Designing a nanobody against a Lewinellaceae arabinanase C-terminal domain-containing protein

The target was the extracellular endo-alpha-(1->5)-L-arabinanase C-terminal domain-containing protein from Lewinellaceae: MKIAKNLMIALLISAAFAACKKDDGPGVKSIEGVWVGKWGDGSDEPSYYYKLQVKKGGELVRWDEDGDVIATGTWSLDGINFEGSYTMNNGYSFSVKALFSDIAGELTGTWGEGDSYANGGTFDLKKQ

The starting nanobody, numbered sequentially along its chain, was: DVQLVESGGGLVHPGGSLRLSCAASGRTFRIYRRGWFRQAPGKDREFVAAIKVVTGKTYYADSVQGRFTISRDNDKNSVYLQMNSLKPEDTAVYYCAADLYDASSLSFEKYQYWGRGTQVTVSS

The two are predicted to dock like this:
């Protein structure tokens, strides 16, 4: 019943859970999806609509509240450190850096113009 | 931090045309939507037209549909209102406005930045 029995049960459960063993790690699967919240300017509390879709393969898509795609770009995750950048349909580019909380389903961070993460403001997103 | 300046108002005969312009300056990357509103004496401010500057999607009040055209020039951070087939009831002060909030509402309460307004008078 110790480790060997639990390993045998885990192997049998893993065979029954073979579809569940497709997860490569808790952070990667948990971050992919749709994230909705608010962004703010400078030190102001975030108050403006913000929606990001974090897609498999490193693609990042920004949506407006009407359901139109308004930007595309890329993302990466190193532990809990999320980074992204995207270009708006009208040519403006932005970069974001955030802490990923899998348990809370939150991305909390900063944004900036171009390659900066700091000259814009803050944002908070919740996974949908 | 965002400033809006209108131009192009004036006096015109019924059936005539005017083109209003609105230039934006400052941190214009924050603007999602630009709009035109108008206020006639003794009336509430009312929606005329809007454009989402990121997508180019446009919206019109029923009273101006087919006669007015809103357009953008993103390189100049400007929007325009081409007003054709003008009627006496189009007489008003026209305001341009900018909204950072990405919402479908066309209410003037959703617009945070406003120009000073430009008078349009349609009279014989």
């Amino acid at each position: 019943m110790k480790i060997a029995k639990n390993l045998m049960i885990a192997l049998l459960i893993s065979a029954a859970f073979a579809a569940c063993k497709k997860d490569d790690g808790p952070g990667v699967k948990s971050i992919e999806g749709v994230w909705v919240g608010k962004w703010g300017d400078g030190s102001d509390e975030p108050s403006y609509y913000y929606k990001l879709q974090v897609k498999k393969g490193g693609e990042l898509v920004r949506w407006d509240e009407d359901g139109d795609v308004i930007a595309t770009g890329t993302w990466s995750l190193d532990g809990i450190n999320f980074e992204g950048s995207y270009t708006m349909n009208n040519g403006y580019s932005f970069s974001v850096k955030a802490l990923f909380s899998d348990i809370a389903g939150e991305l909390t961070g900063t944004w900036g113009e171009g390659d900066s993460y700091a000259n814009g403001g803050t944002f908070d997103l919740k996974k949908q | 931090d965002v400033q809006l300046v209108e131009s192009g108002g004036g006096l015109v005969h019924p059936g005539g045309s005017l083109r209003l312009s609105c230039a934006a300056s400052g941190r214009t990357f924050r603007i999602y939507r630009r709009g035109w509103f108008r206020q006639a004496p003794g009336k509430d401010r009312e929606f005329v037209a809007a454009i989402k500057v990121v997508t180019g999607k446009t919206y019109y009040a029923d009273s101006v549909q087919g006669r007015f055209t809103i357009s953008r020039d993103n390189d100049k951070n400007s929007v325009y209102l081409q007003m054709n087939s003008l009627k006496p009831e189009d007489t008003a002060v026209y305001y341009c406005a900018a909204d950072l909030y990405d919402a479908s509402s066309l209410s003037f309460e959703k617009y945070q930045y406003w120009g000073r307004g430009t008078q349009v008078t349609v009279s014989s």

All structures and binding outcomes here were predicted by computation, and none came from an assay.

The first design put arginine in place of the binder's Val54, a CDR2 residue resting against the target's Ile70 and Met88. Here the mutation sharply lowered predicted binding, and no reliable pose emerged. A long, charged side chain probably suited that hydrophobic patch poorly.

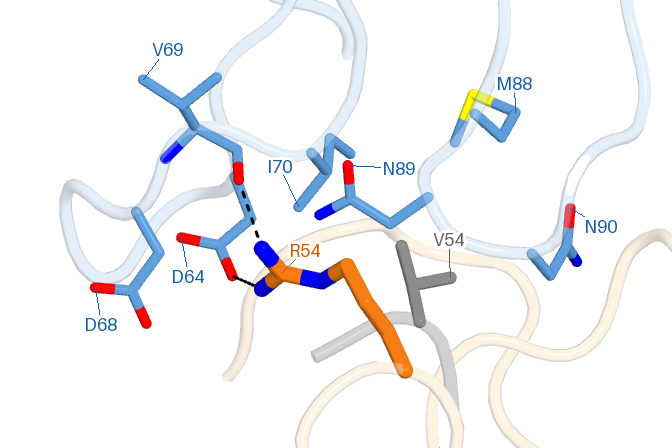
Arginine (orange) in place of Val54 (gray), with target residues including Ile70 and Met88 in blue. Each close-up shows one of several predicted models, with close polar atoms joined by dashes; the discussion ignores those that don't recur across predictions.

Next came valine in place of Leu100, which lay in CDR3 against the target's Tyr48. The predicted binding call was no real change. Valine touched both Tyr48 and Trp39, so a smaller hydrophobic group seemed adequate. The starting sequence remained the template, the best design so far.

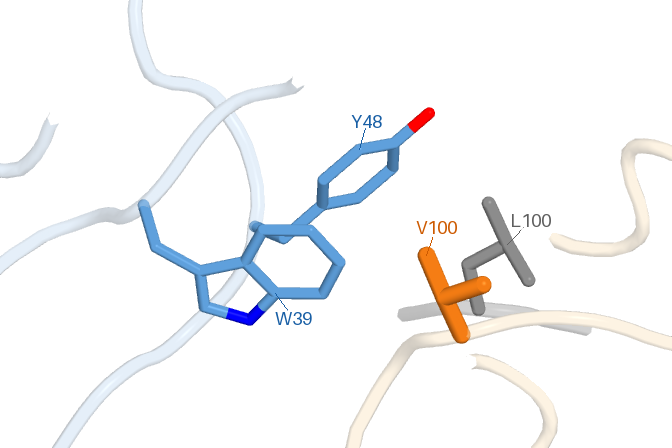
Valine in place of Leu100, with target Trp39 and Tyr48.

The third design had glutamine in place of Tyr32, isoleucine in place of Tyr101 and arginine in place of Ser104. The tyrosines had contacted the target's Ile70 and Tyr48, respectively, while the serine grazed Asp66. This variant was predicted to bind less tightly than the template. Its pose was uncertain, and no single mutation could be blamed.

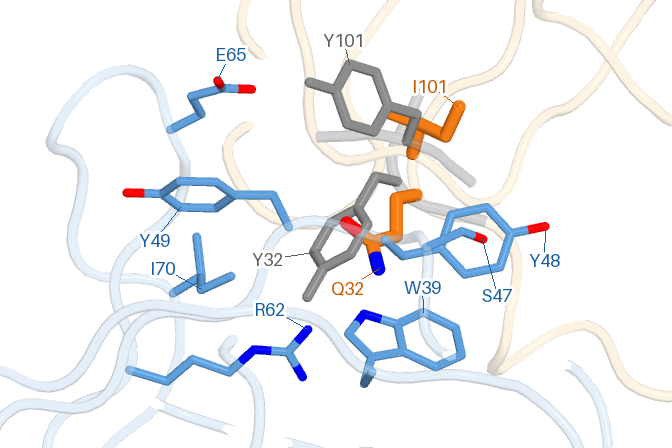
Isoleucine in place of Tyr101 and glutamine in place of Tyr32, with target residues including Tyr48 and Ile70.

Another design combined asparagine in place of Arg27, serine in place of Thr28 and tyrosine in place of Lys57. The arginine and lysine had formed salt bridges with the target's Glu113 and Asp68, and the threonine a hydrogen bond with Tyr92. This binder was predicted to underperform the template badly. It found no dependable pose, perhaps because two positive charges facing an acidic surface disappeared together.

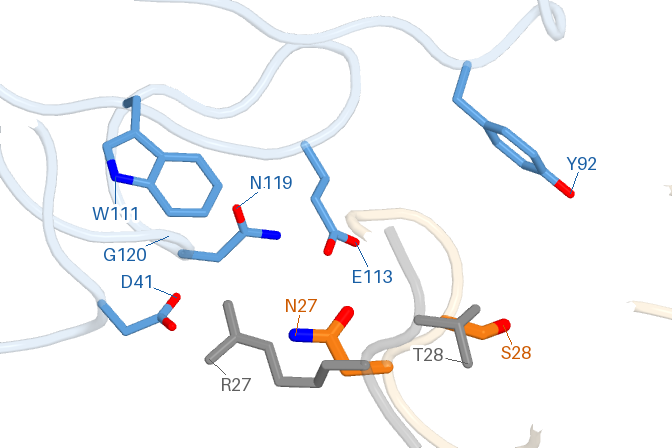
Asparagine in place of Arg27 and serine in place of Thr28, with target residues including Tyr92 and Glu113.

Then came asparagine in place of Gln112, a CDR3 residue that only brushed the target's Tyr48. The computed result was much tighter binding, and this became the template. Asparagine also just brushed Tyr48, so its own contacts did not explain the gain. Elsewhere, the binder's Tyr32 gained contact with Trp39 and Arg62, Arg27 traded Glu113 for the Asn119 backbone, and Lys52 lost its bridge to Asp68.

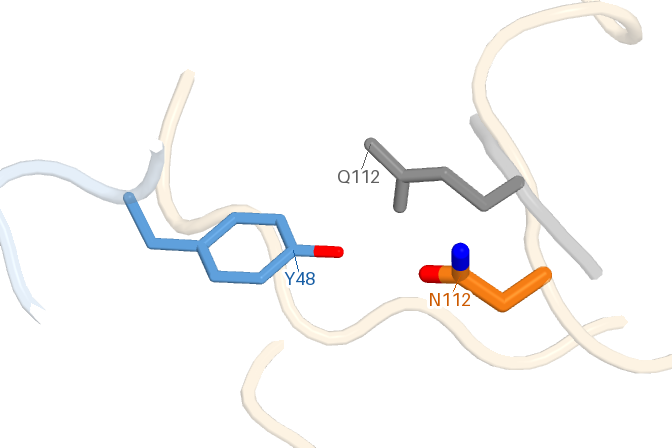
Asparagine in place of Gln112, with target Tyr48.

The sixth design put tyrosine in place of Phe29, whose CDR1 ring nestled against the target's Tyr92, Phe94, Trp111 and Glu113. Here predicted binding fell steeply. Tyrosine hydrogen-bonded to Glu113 but lost Trp111, and the pose shifted. In this setting, the added hydroxyl may have pulled the ring out of its aromatic seat.

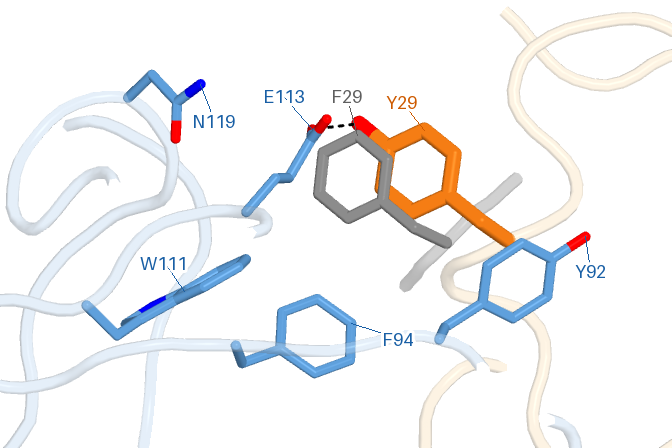
Tyrosine in place of Phe29, with target Tyr92, Phe94, Trp111, Glu113 and Asn119.

The next design paired tyrosine in place of Phe29 with isoleucine in place of Arg30 and tyrosine in place of Val54. The phenylalanine had occupied that aromatic cluster, the arginine had bridged to the target's Asp41, and the valine had touched Ile70, Met88 and Asn89. The predicted call was a gain, and all three were carried forward. Tyr29 now kept Trp111, while Ile30 made only glancing contacts. Tyr54 spread across Ile70, Met88, Asn90 and Tyr92, with a backbone hydrogen bond to Asn89. That broader packing may have helped, although the credit belonged to the combination.

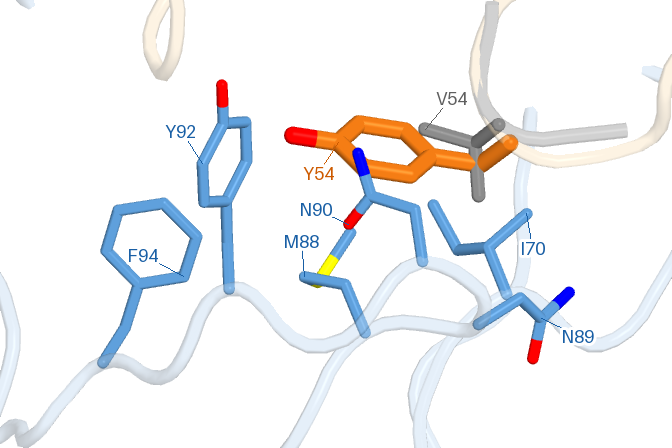
Tyrosine in place of Val54, with target residues including Ile70, Met88, Asn89, Asn90 and Tyr92.

We then had isoleucine in place of Thr28, glutamine in place of Tyr101 and proline in place of Asp102. The old residues had hydrogen-bonded to the target's Tyr92, leaned on Tyr48 and touched Asp64, respectively. This variant was expected to bind about as tightly as the template, which stayed. Ile28 packed against Tyr92, Gln101 bonded to the Tyr49 backbone, and Pro102 made a backbone hydrogen bond with Glu65. Gains and losses may have cancelled.

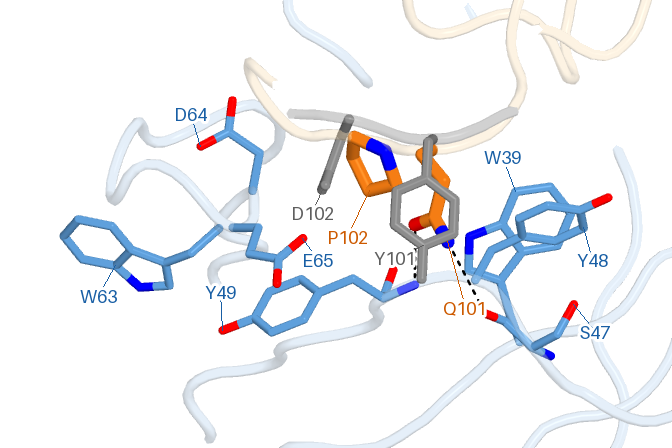
Proline in place of Asp102 and glutamine in place of Tyr101, with target residues including Tyr48, Tyr49, Asp64 and Glu65.

The ninth design put serine in place of Ala103, which sat in CDR3 against the target's Glu65. This binder roughly matched the template in the prediction and was not kept. Serine hydrogen-bonded to Glu65, but that bond may merely have replaced one with water.

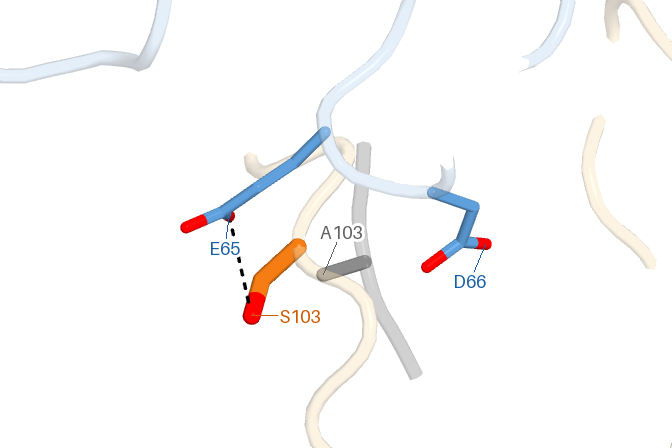
Serine in place of Ala103, with target Glu65 and Asp66.

Next was serine in place of Tyr101, whose ring lay against the target's Tyr48. The computed outcome was tighter binding, making this the new template. Serine scarcely reached Tyr48, so no new contact accounted for the improvement. The ring was evidently dispensable, and removing it may have eased the fit of CDR3.

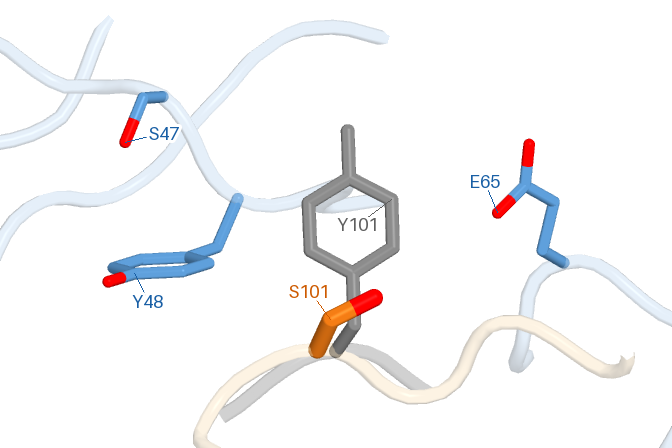
Serine in place of Tyr101, with target Ser47, Tyr48 and Glu65.

Another design put isoleucine in place of Thr55, a CDR2 residue touching the target's Asp68. Here modelled binding dropped markedly. Isoleucine reached Ile70 as well as Asp68, but the binder's neighboring Tyr54 lost its backbone hydrogen bond to Asn89. The larger, nonpolar group may have nudged the loop and made a poor partner for aspartate.

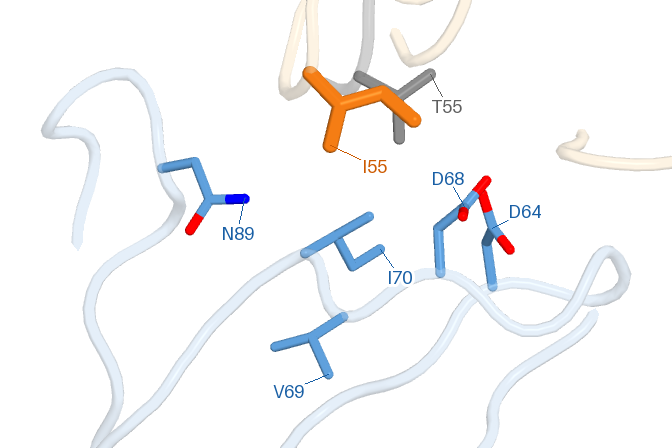
Isoleucine in place of Thr55, with target residues including Asp68, Ile70 and Asn89.

Then came aspartate in place of Tyr32, a CDR1 residue that packed against the target's Trp39 and Arg62 and hydrogen-bonded to the latter. The predicted call was a large loss. Aspartate held no lasting contact, and the binder's Tyr29 and Tyr54 lost Trp111 and Tyr92, respectively. It was probably too short, and its charge unwelcome on a largely acidic face.

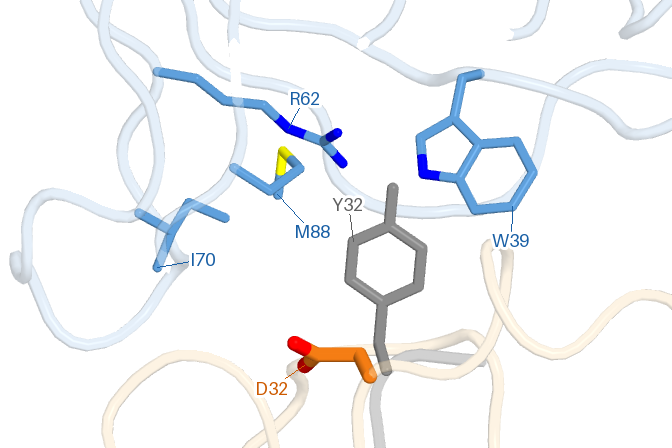
Aspartate in place of Tyr32, with target Trp39, Arg62, Ile70 and Met88.

Valine in place of Tyr32 altered the same contacts with the target's Trp39 and Arg62. Taken alone, this variant was predicted to bind less tightly than the template, though the drop was smaller than with aspartate. Valine also made no stable contact, suggesting that this position needed tyrosine's reach, which hydrophobicity alone could not supply.

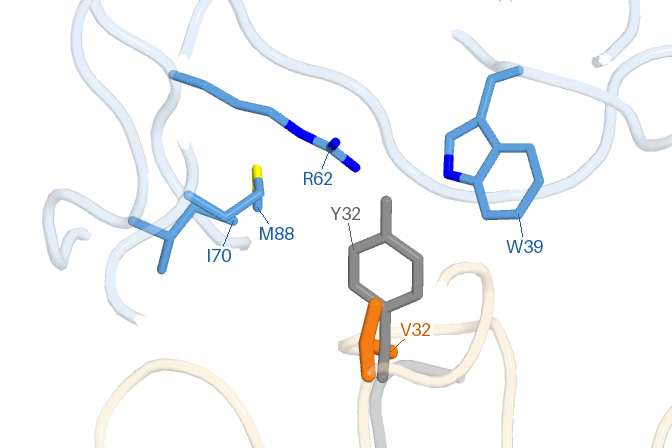
Valine in place of Tyr32, with target Trp39, Arg62, Ile70 and Met88.

The next design had histidine in place of Tyr59, which hydrogen-bonded from CDR2 to the target's Asp66. This binder was predicted to be about level with the template, which was retained. Histidine made no persistent contact, so the bond probably contributed little.

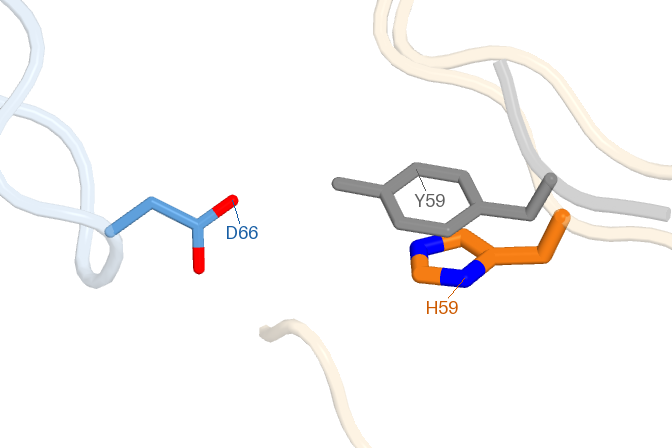
Histidine in place of Tyr59, with target Asp66.

We then had leucine in place of Tyr54, which covered the target's Ile70, Met88, Asn90 and Tyr92 and bonded through its backbone to Asn89. Computed binding was far weaker, and the template stood. Leucine kept much of the packing but lost Tyr92 and the hydrogen bond, while the binder's Tyr29 lost Trp111. The aromatic ring probably helped seat both loops.

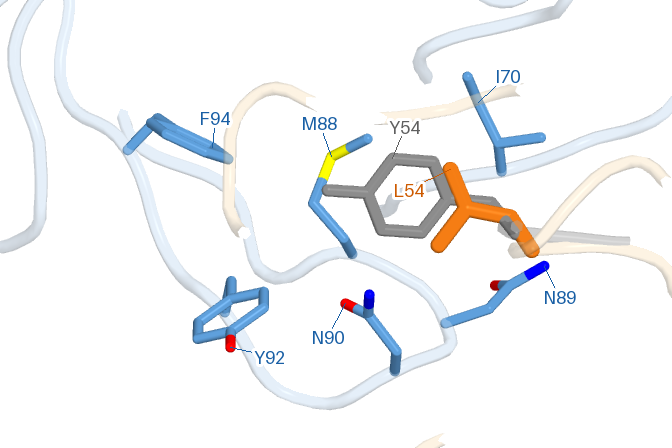
Leucine in place of Tyr54, with target residues including Ile70, Met88, Asn89 and Tyr92.

The best design overall carried Tyr29, Ile30, Tyr54, Ser101 and Asn112. It had a confidently modelled interface and was predicted to bind far better than the start: DVQLVESGGGLVHPGGSLRLSCAASGRTYIIYRRGWFRQAPGKDREFVAAIKVYTGKTYYADSVQGRFTISRDNDKNSVYLQMNSLKPEDTAVYYCAADLSDASSLSFEKYNYWGRGTQVTVSS

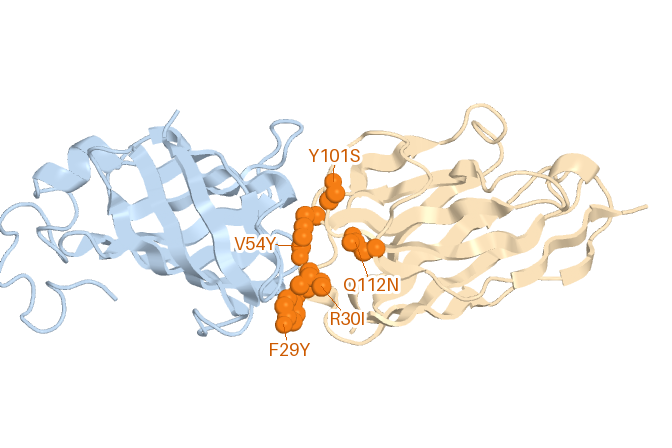
The final complex, with the target in pale blue, the binder in pale orange and side chains that differ from the start as orange spheres.

So what did this target want? The predictions favored three aromatic anchors on the binder: position 29 against Tyr92, Phe94, Trp111 and Glu113, Tyr32 against Trp39 and Arg62, and Tyr54 across Ile70, Met88 and Tyr92. Tyrosine at 29 was favorable only in combination with Ile30 and Tyr54. Around these anchors, the binder's Arg27, Lys52 and Lys57 met the target's Asp41, Asp64, Asp66 and Asp68, although none was tested alone. Near the target's Tyr48, the predictions favored the shorter, polar Ser101 and Asn112, with either leucine or valine at 100.

They argued against short side chains at 32, arginine or leucine at 54, and isoleucine in place of the small, polar Thr55. Adding a hydrogen bond at 103 or removing one at 59 made little predicted difference, so keeping the rings seated appeared to matter more.